# Lipoate–Protein Ligase and an Antibody Fv: Questions at the Interface

The target is an archaeal lipoate–protein ligase, possibly one domain of it: MHTQAMEKVEGGKLLVIKVDFGDKIEKVDITGDFFAHPEESIKEIEKRLAGIKKDFDEKEIAEELQKVIAEKGYQLIGLDAAAIARVLKKAVDQK

The starting binder is an antibody Fv, heavy chain (HC) and light chain (LC), each numbered sequentially: VH: QVQLQQSGPELVKPGVSVKISCKASGYTFTSYAIYWVKQRPGQGLEWIGWISAVIDFEKYNEKFKGKATLTADTSSSTASMQLSSLTSEDSAVYFCARNDDDKLDYWGQGTSVTVSS VL: DIVLTQSPASLAVSLGQRATISCRASESLRALGKEYLNWYQQKPGQPPKLLIYRASNLASGIPARFSGSGSRTDFTLTINPVEADDVATYYCQQNVGLTATFGSGTKLEIK

Predicted starting complex, target first:
């Protein structure tokens, strides 16, 4: 399956998540109107989402992403762990 | 060479506060969280909390909320823990540790706090 | 709260033999395709030292006679063969999500 979802987050900024999945998430592509530092932060988040079962619990993923973001000191503006988890769940739940 | 250097031993009276420092060197301080761990004499390890070196995020063990306050200063590459309203139960060795990719790979030498009445 | 139950609490093993230490979690430690269980060694008067991370990965500088296995709720640290330098207390630790917990420890002695 190849799907996408999008959401306007705080300040009217767009977040787009494209996902390839079968029983598990295979690839995630996170784009939008946000700032991310260091430059590899989004790619590392994308890599950490690969291999998760498609029926994941949104809250659990949001917590694991918040842990990664905080531990690595990723500075994200216009994007956060909750938004990523929410939009990712929306994408995998598409009909 | 990664090193976490903690402040020296503390001998204090009940009811006061103490602040333990943990100065990092040999790595990029802003890329790793700092964990804090308590060990009472002859006892096991107890997680207190952890703090991001950069963003405004701390997580505490519920047991230590109100007891421990974690801070980090990027300009001095120093993480600190304040322990408030000290009692004899707070007498322990306290460690800071660097978290790298879900593991505590480098540890400070420990800071002994003795609360005497 | 995730509880880690270590067994045995203490263990006496002859030099050259195998030591096996168990850590059981009250909940699965699996998240994001990883097992969030680490093992540490602590000698008296010293800070803990990382041995094994994410259940089965040997930390840098740790001899291959240390190994870890297990998944979800059941994990094992194996020391084979046991050497005199291995006299210490061993702790498992979980860090699933935003919190962390240590096991109660297992003291290893040479008999």
């Amino acid at each position: 399956m190849h799907t996408q979802a999008m959401e306007k987050v705080e300040g009217g900024k767009l977040l787009v998540i494209k996902v390839d999945f079968g029983d598990k998430i295979e690839k995630v592509d996170i784009t939008g109107d946000f700032f991310a530092h260091p430059e590899e932060s989004i790619k590392e988040i994308e890599k950490r989402l690969a291999g998760i079962k498609k029926d994941f619990d949104e809250k659990e993923i949001a917590e694991e992403l918040q842990k990664v973001i905080a531990e690595k000191g990723y500075q994200l503006i216009g994007l956060d762990a909750a938004a990523i988890a929410r939009v990712l769940k929306k994408a995998v739940d598409q009909k | 060479q990664v090193q976490l250097q903690q402040s020296g031993p503390e001998l204090v009276k009940p009811g006061v506060s103490v602040k333990i420092s943990c100065k990092a060197s040999g790595y990029t301080f802003t890329s790793y969280a700092i964990y804090w761990v308590k060990q009472r004499p002859g006892q096991g390890l107890e997680w207190i909390g952890w703090i991001s070196a950069v963003i405004d995020f701390e997580k505490y063990n519920e047991k230590f909320k109100g007891k421990a306050t974690l801070t980090a200063d990027t300009s001095s590459s120093t993480a600190s823990m304040q322990l408030s309203s000290l009692t004899s139960e707070d007498s322990a060795v306290y460690f800071c540790a660097r978290n790298d990719d879900d593991k505590l790979d480098y540890w400070g030498q420990g800071t002994s706090v003795t609360v005497s009445s | 709260d995730i509880v880690l139950t270590q067994s045995p609490a203490s263990l006496a093993v002859s030099l050259g033999q195998r030591a096996t230490i168990s850590c059981r979690a009250s909940e699965s430690l699996r998240a994001l395709g990883k097992e969030y269980l680490n093992w540490y060694q602590q000698k008296p008067g010293q800070p803990p030292k990382l041995l094994i991370y994410r259940a089965s990965n040997l930390a840098s500088g740790i001899p291959a006679r240390f190994s870890g296995s297990g998944s979800r709720t059941d994990f094992t640290l194996t020391i084979n063969p046991v050497e005199a330098d291995d006299v210490a207390t061993y702790y498992c630790q979980q860090n699933v999500g935003l919190t962390a917990t240590f096991g109660s420890g297992t003291k290893l002695e040479i008999k």

Every structure and every verdict on binding here is a computer prediction, with no laboratory measurement behind it.

## The HC CDR3 acids and the HC CDR2 tip

Can HC D101N + HC D102R, made on the starting design as the first baseline, be regarded as beneficial for engagement of the target?

No, the pair is predicted to be strongly detrimental, and the baseline stays. Both residues sit in CDR3 of the heavy chain. In the baseline, HC Asp101 forms a salt bridge with the target's Arg48, and HC Asp102 forms one with the target's Lys67, despite lying near the acidic Glu71. The variant has no reliably placed interface to compare. A likely reason is charge: Asn is neutral, and Arg would repel a basic neighbor.

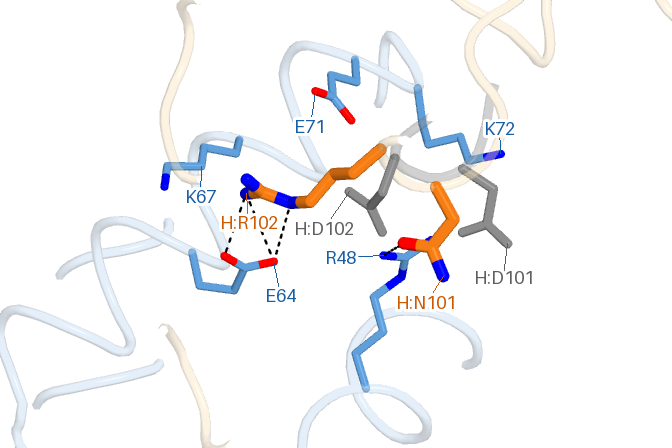
Close-up of HC D101N and D102R near target Arg48, Lys67 and Glu71, with old side chains gray, new ones orange and target residues blue. Only one of the repeated predictions is pictured each time, with dashes for its possible hydrogen bonds; the discussion ignores those that don't recur across predictions.

Can the HC I55Q + HC N99H + LC G97R variant out-bind the baseline?

No, it is predicted to fall far short, so nothing carries forward. HC Ile55, in CDR2, packs against the target's Ile69, Ala70 and Gly73. HC Asn99, in CDR3, hydrogen bonds to target Glu71, while LC Gly97, in CDR3, uses its backbone to hydrogen bond to target Lys67. The model gives no dependable position for the replacements. Plausibly, Arg at LC 97 brings both bulk and an unwelcome positive charge towards Lys67, but the three substitutions can't be separated.

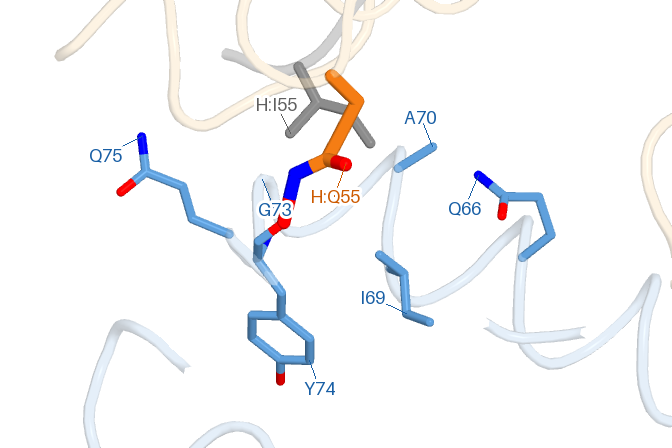
Close-up of HC I55Q near target Ile69, Ala70 and Gly73.

## LC CDR1 along the Glu60–Glu64 helix

Would you be able to tell me whether HC T30W + LC L32K + LC K34Q damages the interface between this binder and the target?

Yes, binding is predicted to suffer badly, and the baseline is unchanged. HC Thr30, in CDR1, only grazes target Lys72 and Gly73. In CDR1 of the light chain, LC Leu32 packs on the target's Ile52, Ile61 and Glu64, and LC Lys34 lies uncomfortably near the like-charged Arg48. K34Q would remove that clash of charges, yet the candidate as a whole loses its trustworthy pose. One possible cause is Lys32, which puts a charge where a greasy side chain met two isoleucines.

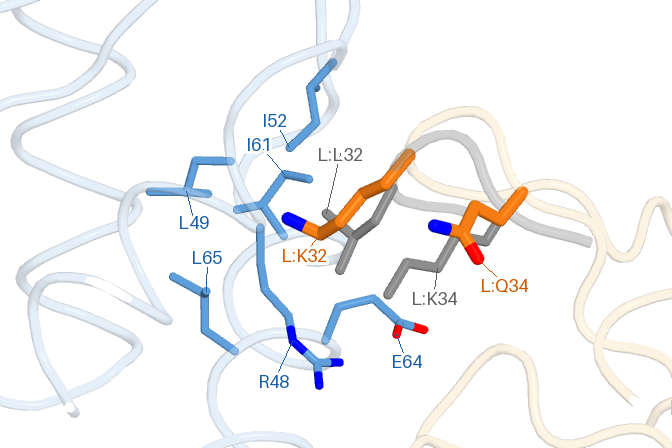
Close-up of LC L32K and K34Q near target Arg48, Ile52, Ile61 and Glu64, with the variant laid onto the earlier design's pose.

Does the HC S52N + LC A31R variant hold on to the target more tightly?

Seemingly yes: it is predicted to bind better, and both substitutions enter the baseline. In HC CDR2, the side chain of Ser52 hydrogen bonds to the backbone of target Ala70; Asn52 reaches the backbone of Glu71 instead. In LC CDR1, Ala31 has no steady contact, whereas Arg31 packs on target Glu60 and forms a salt bridge with Glu63. HC Asp101 also gains a salt bridge with target Lys72, while HC Val54, Ile55 and Phe57 each lose a packing contact. Arg's attraction to this acidic helix probably helps, though the two changes are not tested apart.

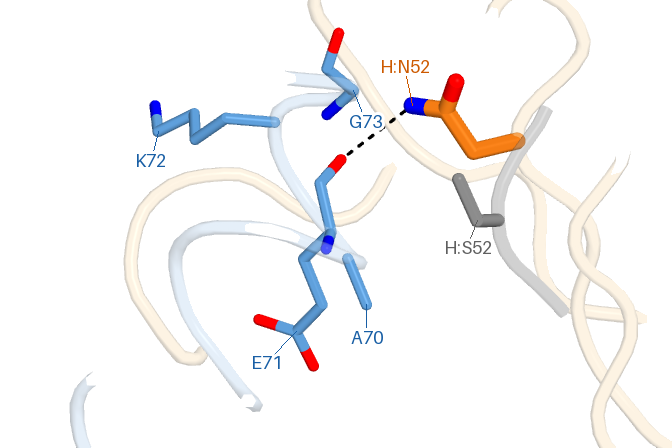
Close-up of HC S52N near target Ala70 and Glu71.

Assuming the HC Y32H + HC V54Q + LC R31V + LC L32A variant were built, would it beat the baseline at binding the target?

Probably not; it is predicted to fall far short, and the baseline stands. HC residue 32, in CDR1, stays at the fringe near target Glu71. In HC CDR2, Gln54 keeps Val54's packing on target Gln75, then adds a hydrogen bond to it and contact with Gly73. The light chain gives ground: Val31 loses the salt bridge with target Glu63, and Ala32 keeps Ile52 and its backbone bond to Glu60 but loses the packing on Glu60, Ile61 and Glu64. HC Asp101 also loses Arg48. The smaller, uncharged LC side chains are the likelier weakness, an inference rather than a proof.

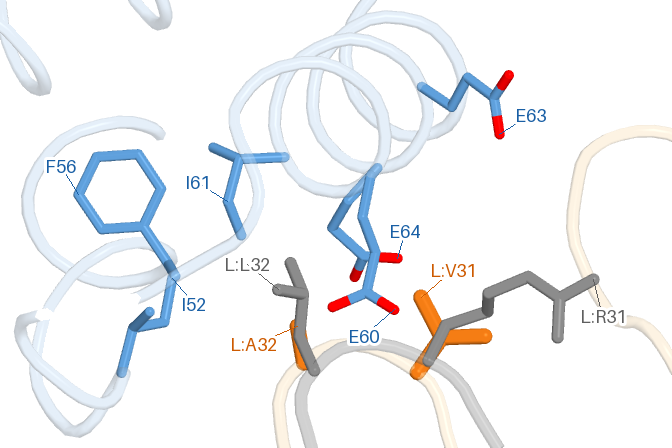
Close-up of LC R31V and L32A near target Ile52, Glu60, Ile61, Glu63 and Glu64.

Can HC D100Y + LC R31Y be regarded as beneficial for engagement of the target?

No, it is predicted to be strongly detrimental, and neither change is kept. HC Asp100, in CDR3, forms a salt bridge with target Lys72. LC Arg31 packs on target Glu60 and pairs with Glu63. Tyr is uncharged, so neither position could keep its salt bridge, which may explain the result. The variant's own contacts are too uncertain to read, and the blame can't be divided.

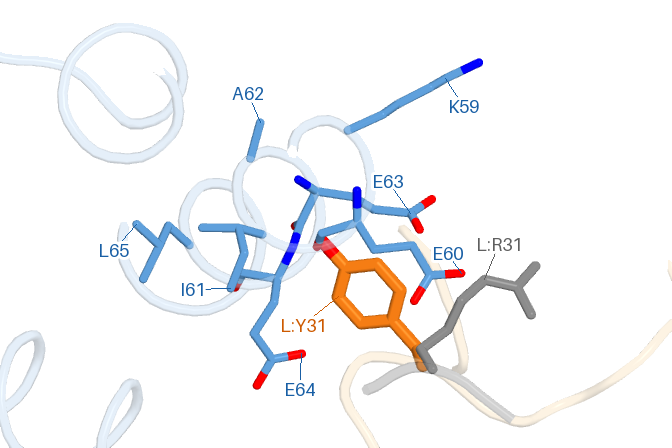
Close-up of LC R31Y near target Glu60 and Glu63, with the variant laid onto the earlier design's pose.

Can the HC S31G + LC L32I + LC K34I variant out-bind the baseline?

Yes, it is predicted to bind better, and all three substitutions carry forward. HC residue 31, in CDR1, stays at the edge near target Glu71 and Lys72. LC Ile32 keeps Leu32's packing on target Ile52, Glu60 and Glu64 and its backbone bond to Glu60, but loses Ile61. LC Lys34 had a salt bridge with target Glu64 but also sat near Arg48; Ile34 only brushes Arg48. LC Tyr36 now hydrogen bonds to Arg48 and packs on Glu64, while HC Asp101 and Asp102 lose salt bridges with Arg48 and Lys67. Relief from the Lys–Arg repulsion may contribute, but the gain belongs to the trio.

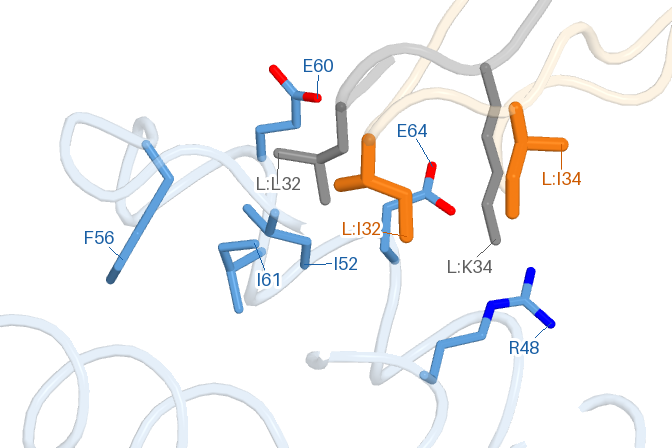
Close-up of LC L32I and K34I near target Arg48, Ile52, Glu60 and Glu64.

Would you be able to tell me whether LC R31V + LC I32A damages the interface between this binder and the target?

Yes, binding is predicted to suffer badly, and the baseline keeps Arg31 and Ile32. Val31 still packs on target Glu60 and Glu64, as Arg31 does. Ala32 keeps its backbone bond to Glu60 but loses Ile32's packing on Ile52, Glu60 and Glu64. The shorter side chain's missing contact is the clearest visible change, though Val31 also gives up a positive charge beside acidic residues.

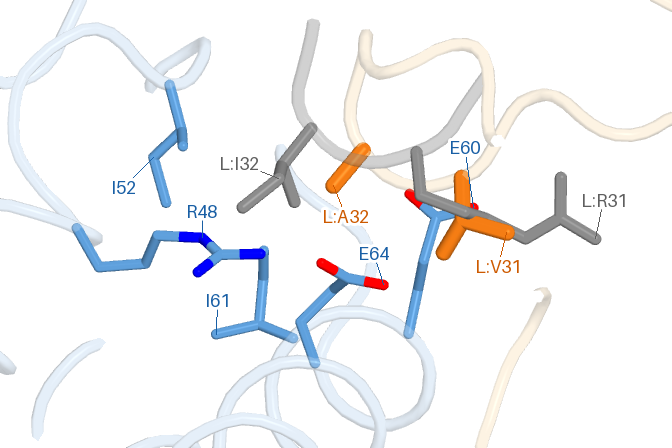
Close-up of LC R31V and I32A near target Ile52, Glu60 and Glu64.

## HC loops around Glu71 and Gln75

Does the HC G31M + HC N99Y variant hold on to the target more tightly?

Seemingly not; its grip is predicted to loosen, and the baseline remains. Met31 merely skirts target Lys72, where Gly31 came near both Glu71 and Lys72. Tyr99 looks busier than Asn99: it keeps the hydrogen bond to target Glu71, adds one to Lys67 and packs on Glu71. Yet HC Ala33 loses its backbone bond with Glu71, and HC Tyr35 loses its hydrogen bond there. Perhaps the larger side chains disturb these neighbors, so local gains need not add up.

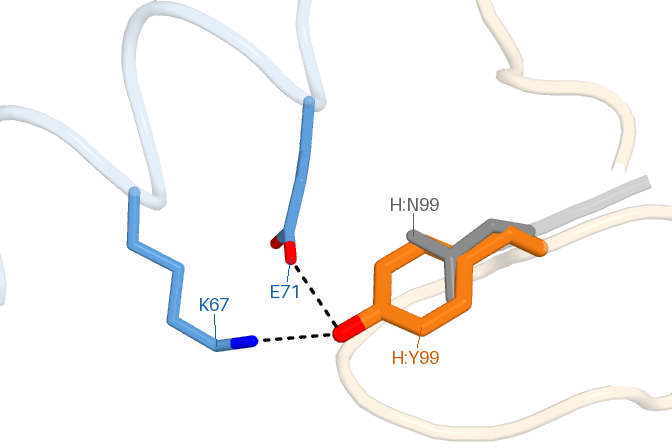
Close-up of HC N99Y near target Lys67 and Glu71.

Assuming the HC G31S + HC Y35R + HC I55L + HC N99A variant were built, would it beat the baseline at binding the target?

Probably not; it is predicted to fall short, and none of the four is adopted. Ser31 changes little at the edge. Arg35 trades Tyr35's hydrogen bond to target Glu71 for a salt bridge, and Leu55 adds Ile69 and Gln75 to Ile55's packing on Ala70 and Gly73. Ala99, however, can't make Asn99's side-chain hydrogen bond to Glu71. HC Asp101 swaps Lys72 for Arg48, HC Asp102 loses Arg48, and LC Arg31 loses Glu64. With gains and losses mixed, the contacts don't settle the cause.

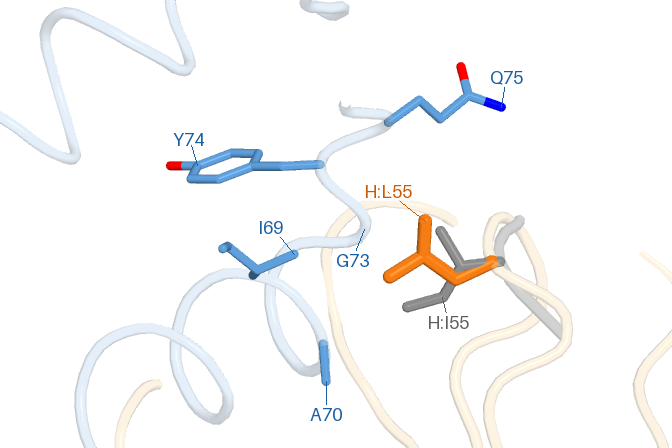
Close-up of HC I55L near target Ile69, Ala70, Gly73 and Gln75.

Can HC Y32H + HC V54Q + HC D56G + LC G33L be regarded as beneficial for engagement of the target?

Yes, it is predicted to be beneficial, and all four join the baseline. His32 stays on the margin by target Glu71. Gln54 retains Val54's contact with target Gln75, adding a hydrogen bond and packing on Gly73. HC residue 56, in CDR2, has no steady contact before or after, while LC Leu33 newly packs on target Gly51. LC Ile32 also gains Ile61, although HC Asp100 loses its salt bridge with Lys72. Gln beside Gln is a sensible polar match. Y32H and V54Q failed earlier alongside LC R31V and L32A, so company matters.

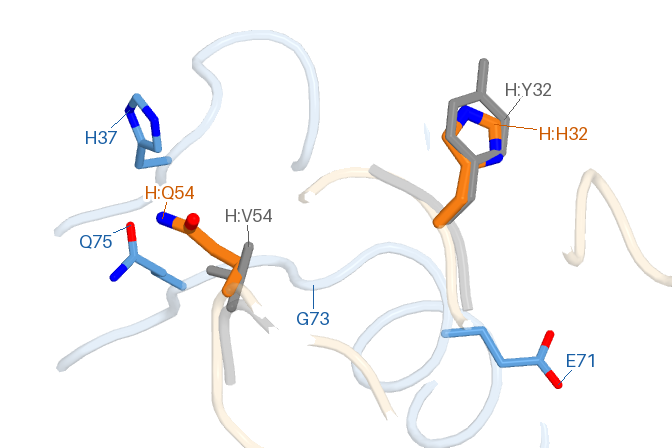
Close-up of HC Y32H and V54Q near target Glu71, Gly73 and Gln75.

## HC Asp102 and LC CDR1 revisited

Can the HC D102S + LC R31V + LC V96K variant out-bind the baseline?

No, it is predicted to fall short, so the baseline stays. HC Asp102 now forms a salt bridge with target Arg48 while sitting near like-charged Glu71. Ser102 hydrogen bonds to Glu71 instead. Val31 packs on Glu60 as well as Arg31's partner Glu64, and LC residue 96, in CDR3, has no steady contact either way. HC Asp101 loses Lys72, and LC Ile32 loses its packing on and backbone bond to Glu60. Swapping a salt bridge for a neutral contact may cost more than the relieved repulsion returns.

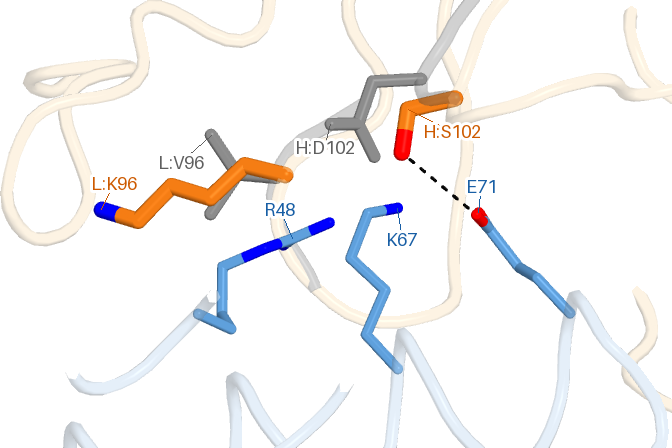
Close-up of HC D102S and LC V96K near target Arg48, Lys67 and Glu71.

Would you be able to tell me whether HC D102S + LC R31V, without the change at LC 96, damages the interface between this binder and the target?

Yes, binding is predicted to suffer, and both baseline residues stay. Ser102 again exchanges the salt bridge with target Arg48 for a hydrogen bond to Glu71, and Val31 again touches Glu60 and Glu64. HC Tyr35 loses its hydrogen bond to Glu71, and HC Asp101 loses Lys72. V96K is therefore not needed for a loss. The weaker charge pairing is a reasonable suspect, but this pair doesn't separate D102S from R31V.

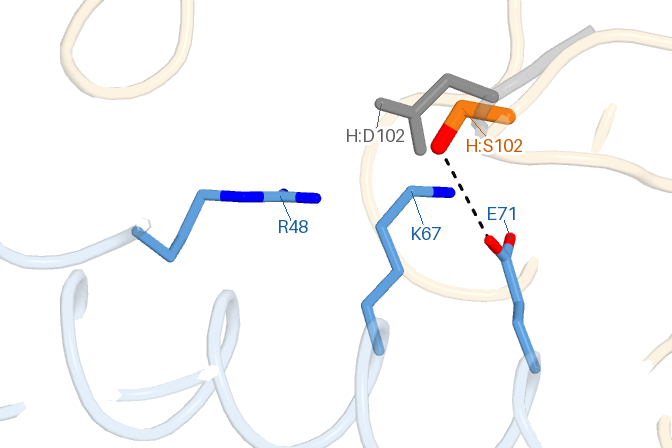
Close-up of HC D102S near target Arg48, Lys67 and Glu71.

Does the LC R31V + LC I32A variant, now tried on the newer baseline, hold on to the target more tightly?

Seemingly not; its grip is predicted to loosen, and the baseline is kept. Val31 gains Glu60 while keeping Glu64. Ala32, though, is left with only marginal contact with target Ile52, Glu60 and Ile61, where Ile32 packs firmly and its backbone bonds to Glu60. As before, the likeliest cost is the smaller greasy surface at LC 32.

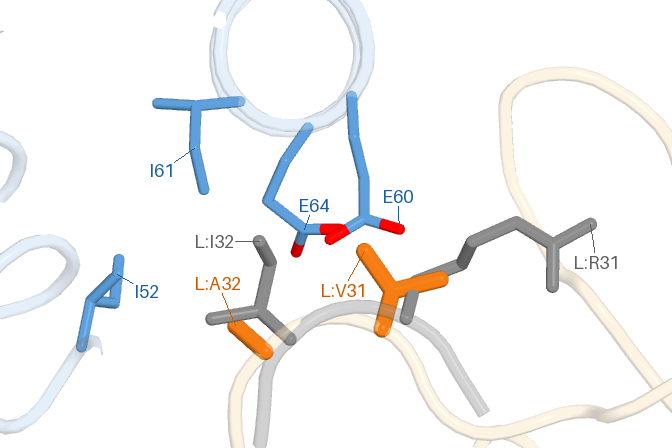
Close-up of LC R31V and I32A near target Ile52, Glu60, Ile61 and Glu64.

Assuming the HC G31T + LC I32P + LC N95H + LC G97S variant were built, would it beat the baseline at binding the target?

Probably not; it is predicted to fall short, and nothing is carried forward. Thr31 remains peripheral. Pro32 still packs on target Ile52, Ile61 and Glu64 but loses Glu60, including the backbone bond. In LC CDR3, His95 keeps Asn95's backbone bond to Lys67 and adds a hydrogen bond to Glu71, whereas Ser97 loses Gly97's backbone bond to Lys67. Two lost backbone bonds may outweigh the new contacts, but four changes came together.

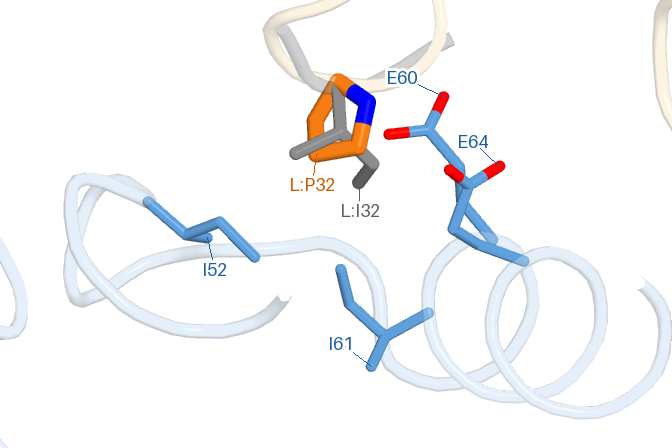
Close-up of LC I32P near target Ile52, Glu60, Ile61 and Glu64.

## The central patch and its LC border

Can HC I55V + HC F57L + HC D102G + LC N95R be regarded as beneficial for engagement of the target?

No, it is predicted to be strongly detrimental, and the baseline holds its place. Val55 keeps Ile55's packing on target Gly73 and Gln75 but loses Ala70. Leu57, in HC CDR2, still packs on Ala70, as Phe57 does. Gly102 has no side chain to pair with Arg48. Arg95 keeps the backbone bond to Lys67 and forms a salt bridge with Glu71, but sets its positive charge near Lys67. Lost charge pairing at HC 102 may matter, though the contribution of each change is unknown.

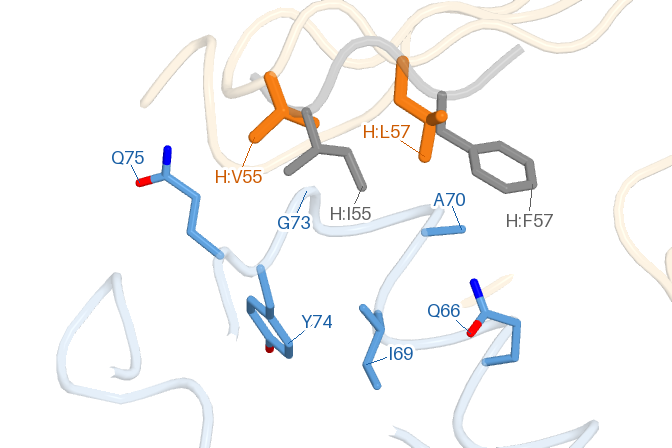
Close-up of HC I55V and F57L near target Ala70, Gly73 and Gln75.

Can the HC W50K + LC R31K variant out-bind the baseline?

No, it is predicted to fall short, and both original residues remain. HC Trp50, in CDR2, packs on target Ala70 and Glu71. Lys50 forms a salt bridge with Glu71 but loses Ala70 and lies near like-charged Lys67. LC Lys31 keeps Arg31's packing on Glu64. The loss of a broad aromatic surface at HC 50 is the more visible cost.

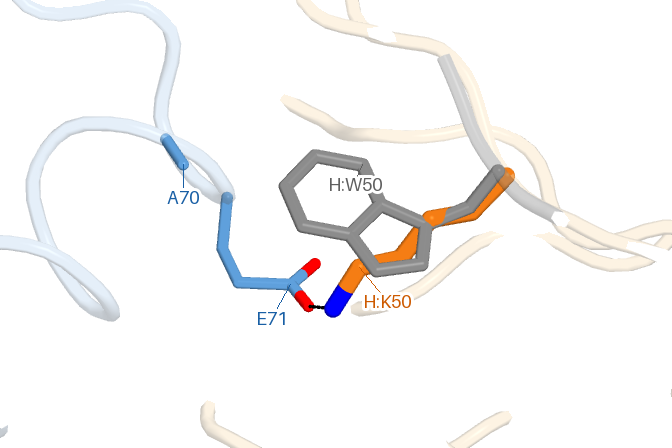
Close-up of HC W50K near target Ala70 and Glu71.

Would you be able to tell me whether HC Y35E + LC Y36A + LC R54H + LC N95K damages the interface between this binder and the target?

Yes, binding is predicted to suffer, and the baseline is retained. HC Glu35 loses Tyr35's hydrogen bond to target Glu71, as might be expected of two acids. LC Ala36 loses Tyr36's hydrogen bond to Glu64 and its packing on Glu64 and Lys67. LC His54, in CDR2, removes Arg54's like charge near Arg48, and LC Lys95 adds a salt bridge with Glu71 while keeping the backbone bond to Lys67. Those apparent improvements don't rescue the group.

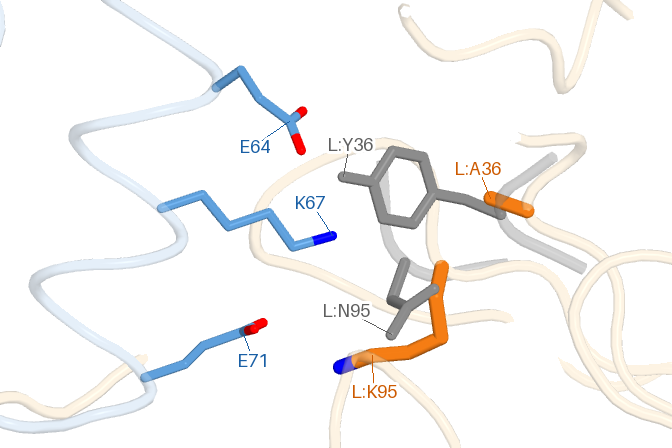
Close-up of LC Y36A and N95K near target Glu64, Lys67 and Glu71.

The overall best is thus the baseline formed by HC Y32H + HC V54Q + HC D56G + LC G33L on top of the earlier gains. It is predicted to bind far better than the start, with a confidently modelled interface.

The final binder, HC and LC: VH: QVQLQQSGPELVKPGVSVKISCKASGYTFTGHAIYWVKQRPGQGLEWIGWINAQIGFEKYNEKFKGKATLTADTSSSTASMQLSSLTSEDSAVYFCARNDDDKLDYWGQGTSVTVSS VL: DIVLTQSPASLAVSLGQRATISCRASESLRRILIEYLNWYQQKPGQPPKLLIYRASNLASGIPARFSGSGSRTDFTLTINPVEADDVATYYCQQNVGLTATFGSGTKLEIK

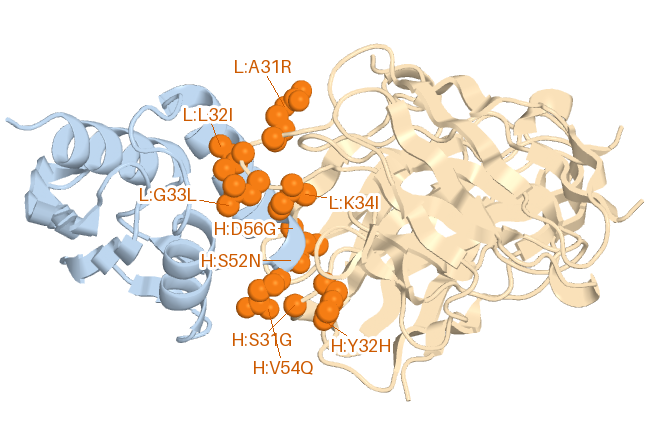
The whole final complex, with the target pale blue, the binder pale orange and the side chains that differ from the start shown as orange spheres.

## What this target wants from a binder

The predictions favor a greasy and aromatic center in the heavy chain: Trp50, Ile55 and Phe57 against Ala70 and its neighbors. Around it, Asn52 and Tyr35 serve Glu71, and Gln54 suits Gln75. Asn99 is best left alone, since His, Tyr and Ala there all appear in losing groups. Acids at HC 101 and 102 suit basic Arg48, Lys67 and Lys72; Arg, Ser and Gly at 102 all appear in losing groups.

On the light chain, Arg31 suits the acidic helix, and a branched greasy residue at 32, Leu or Ile, fits beside Ile52 and Ile61. Lys, Ala and Pro at 32 all accompany losses. Ile34 and Leu33 arrive with gains, Tyr36 bridges Glu64 and Lys67, and Asn95 and Gly97 offer backbone bonds to Lys67.

The things to avoid are positive charge near Arg48 or Lys67, shrinking LC 32, and trading the central Trp for a charge. Since most substitutions were tested in groups, these are leanings, not proofs. A new contact alone is no promise of better predicted binding.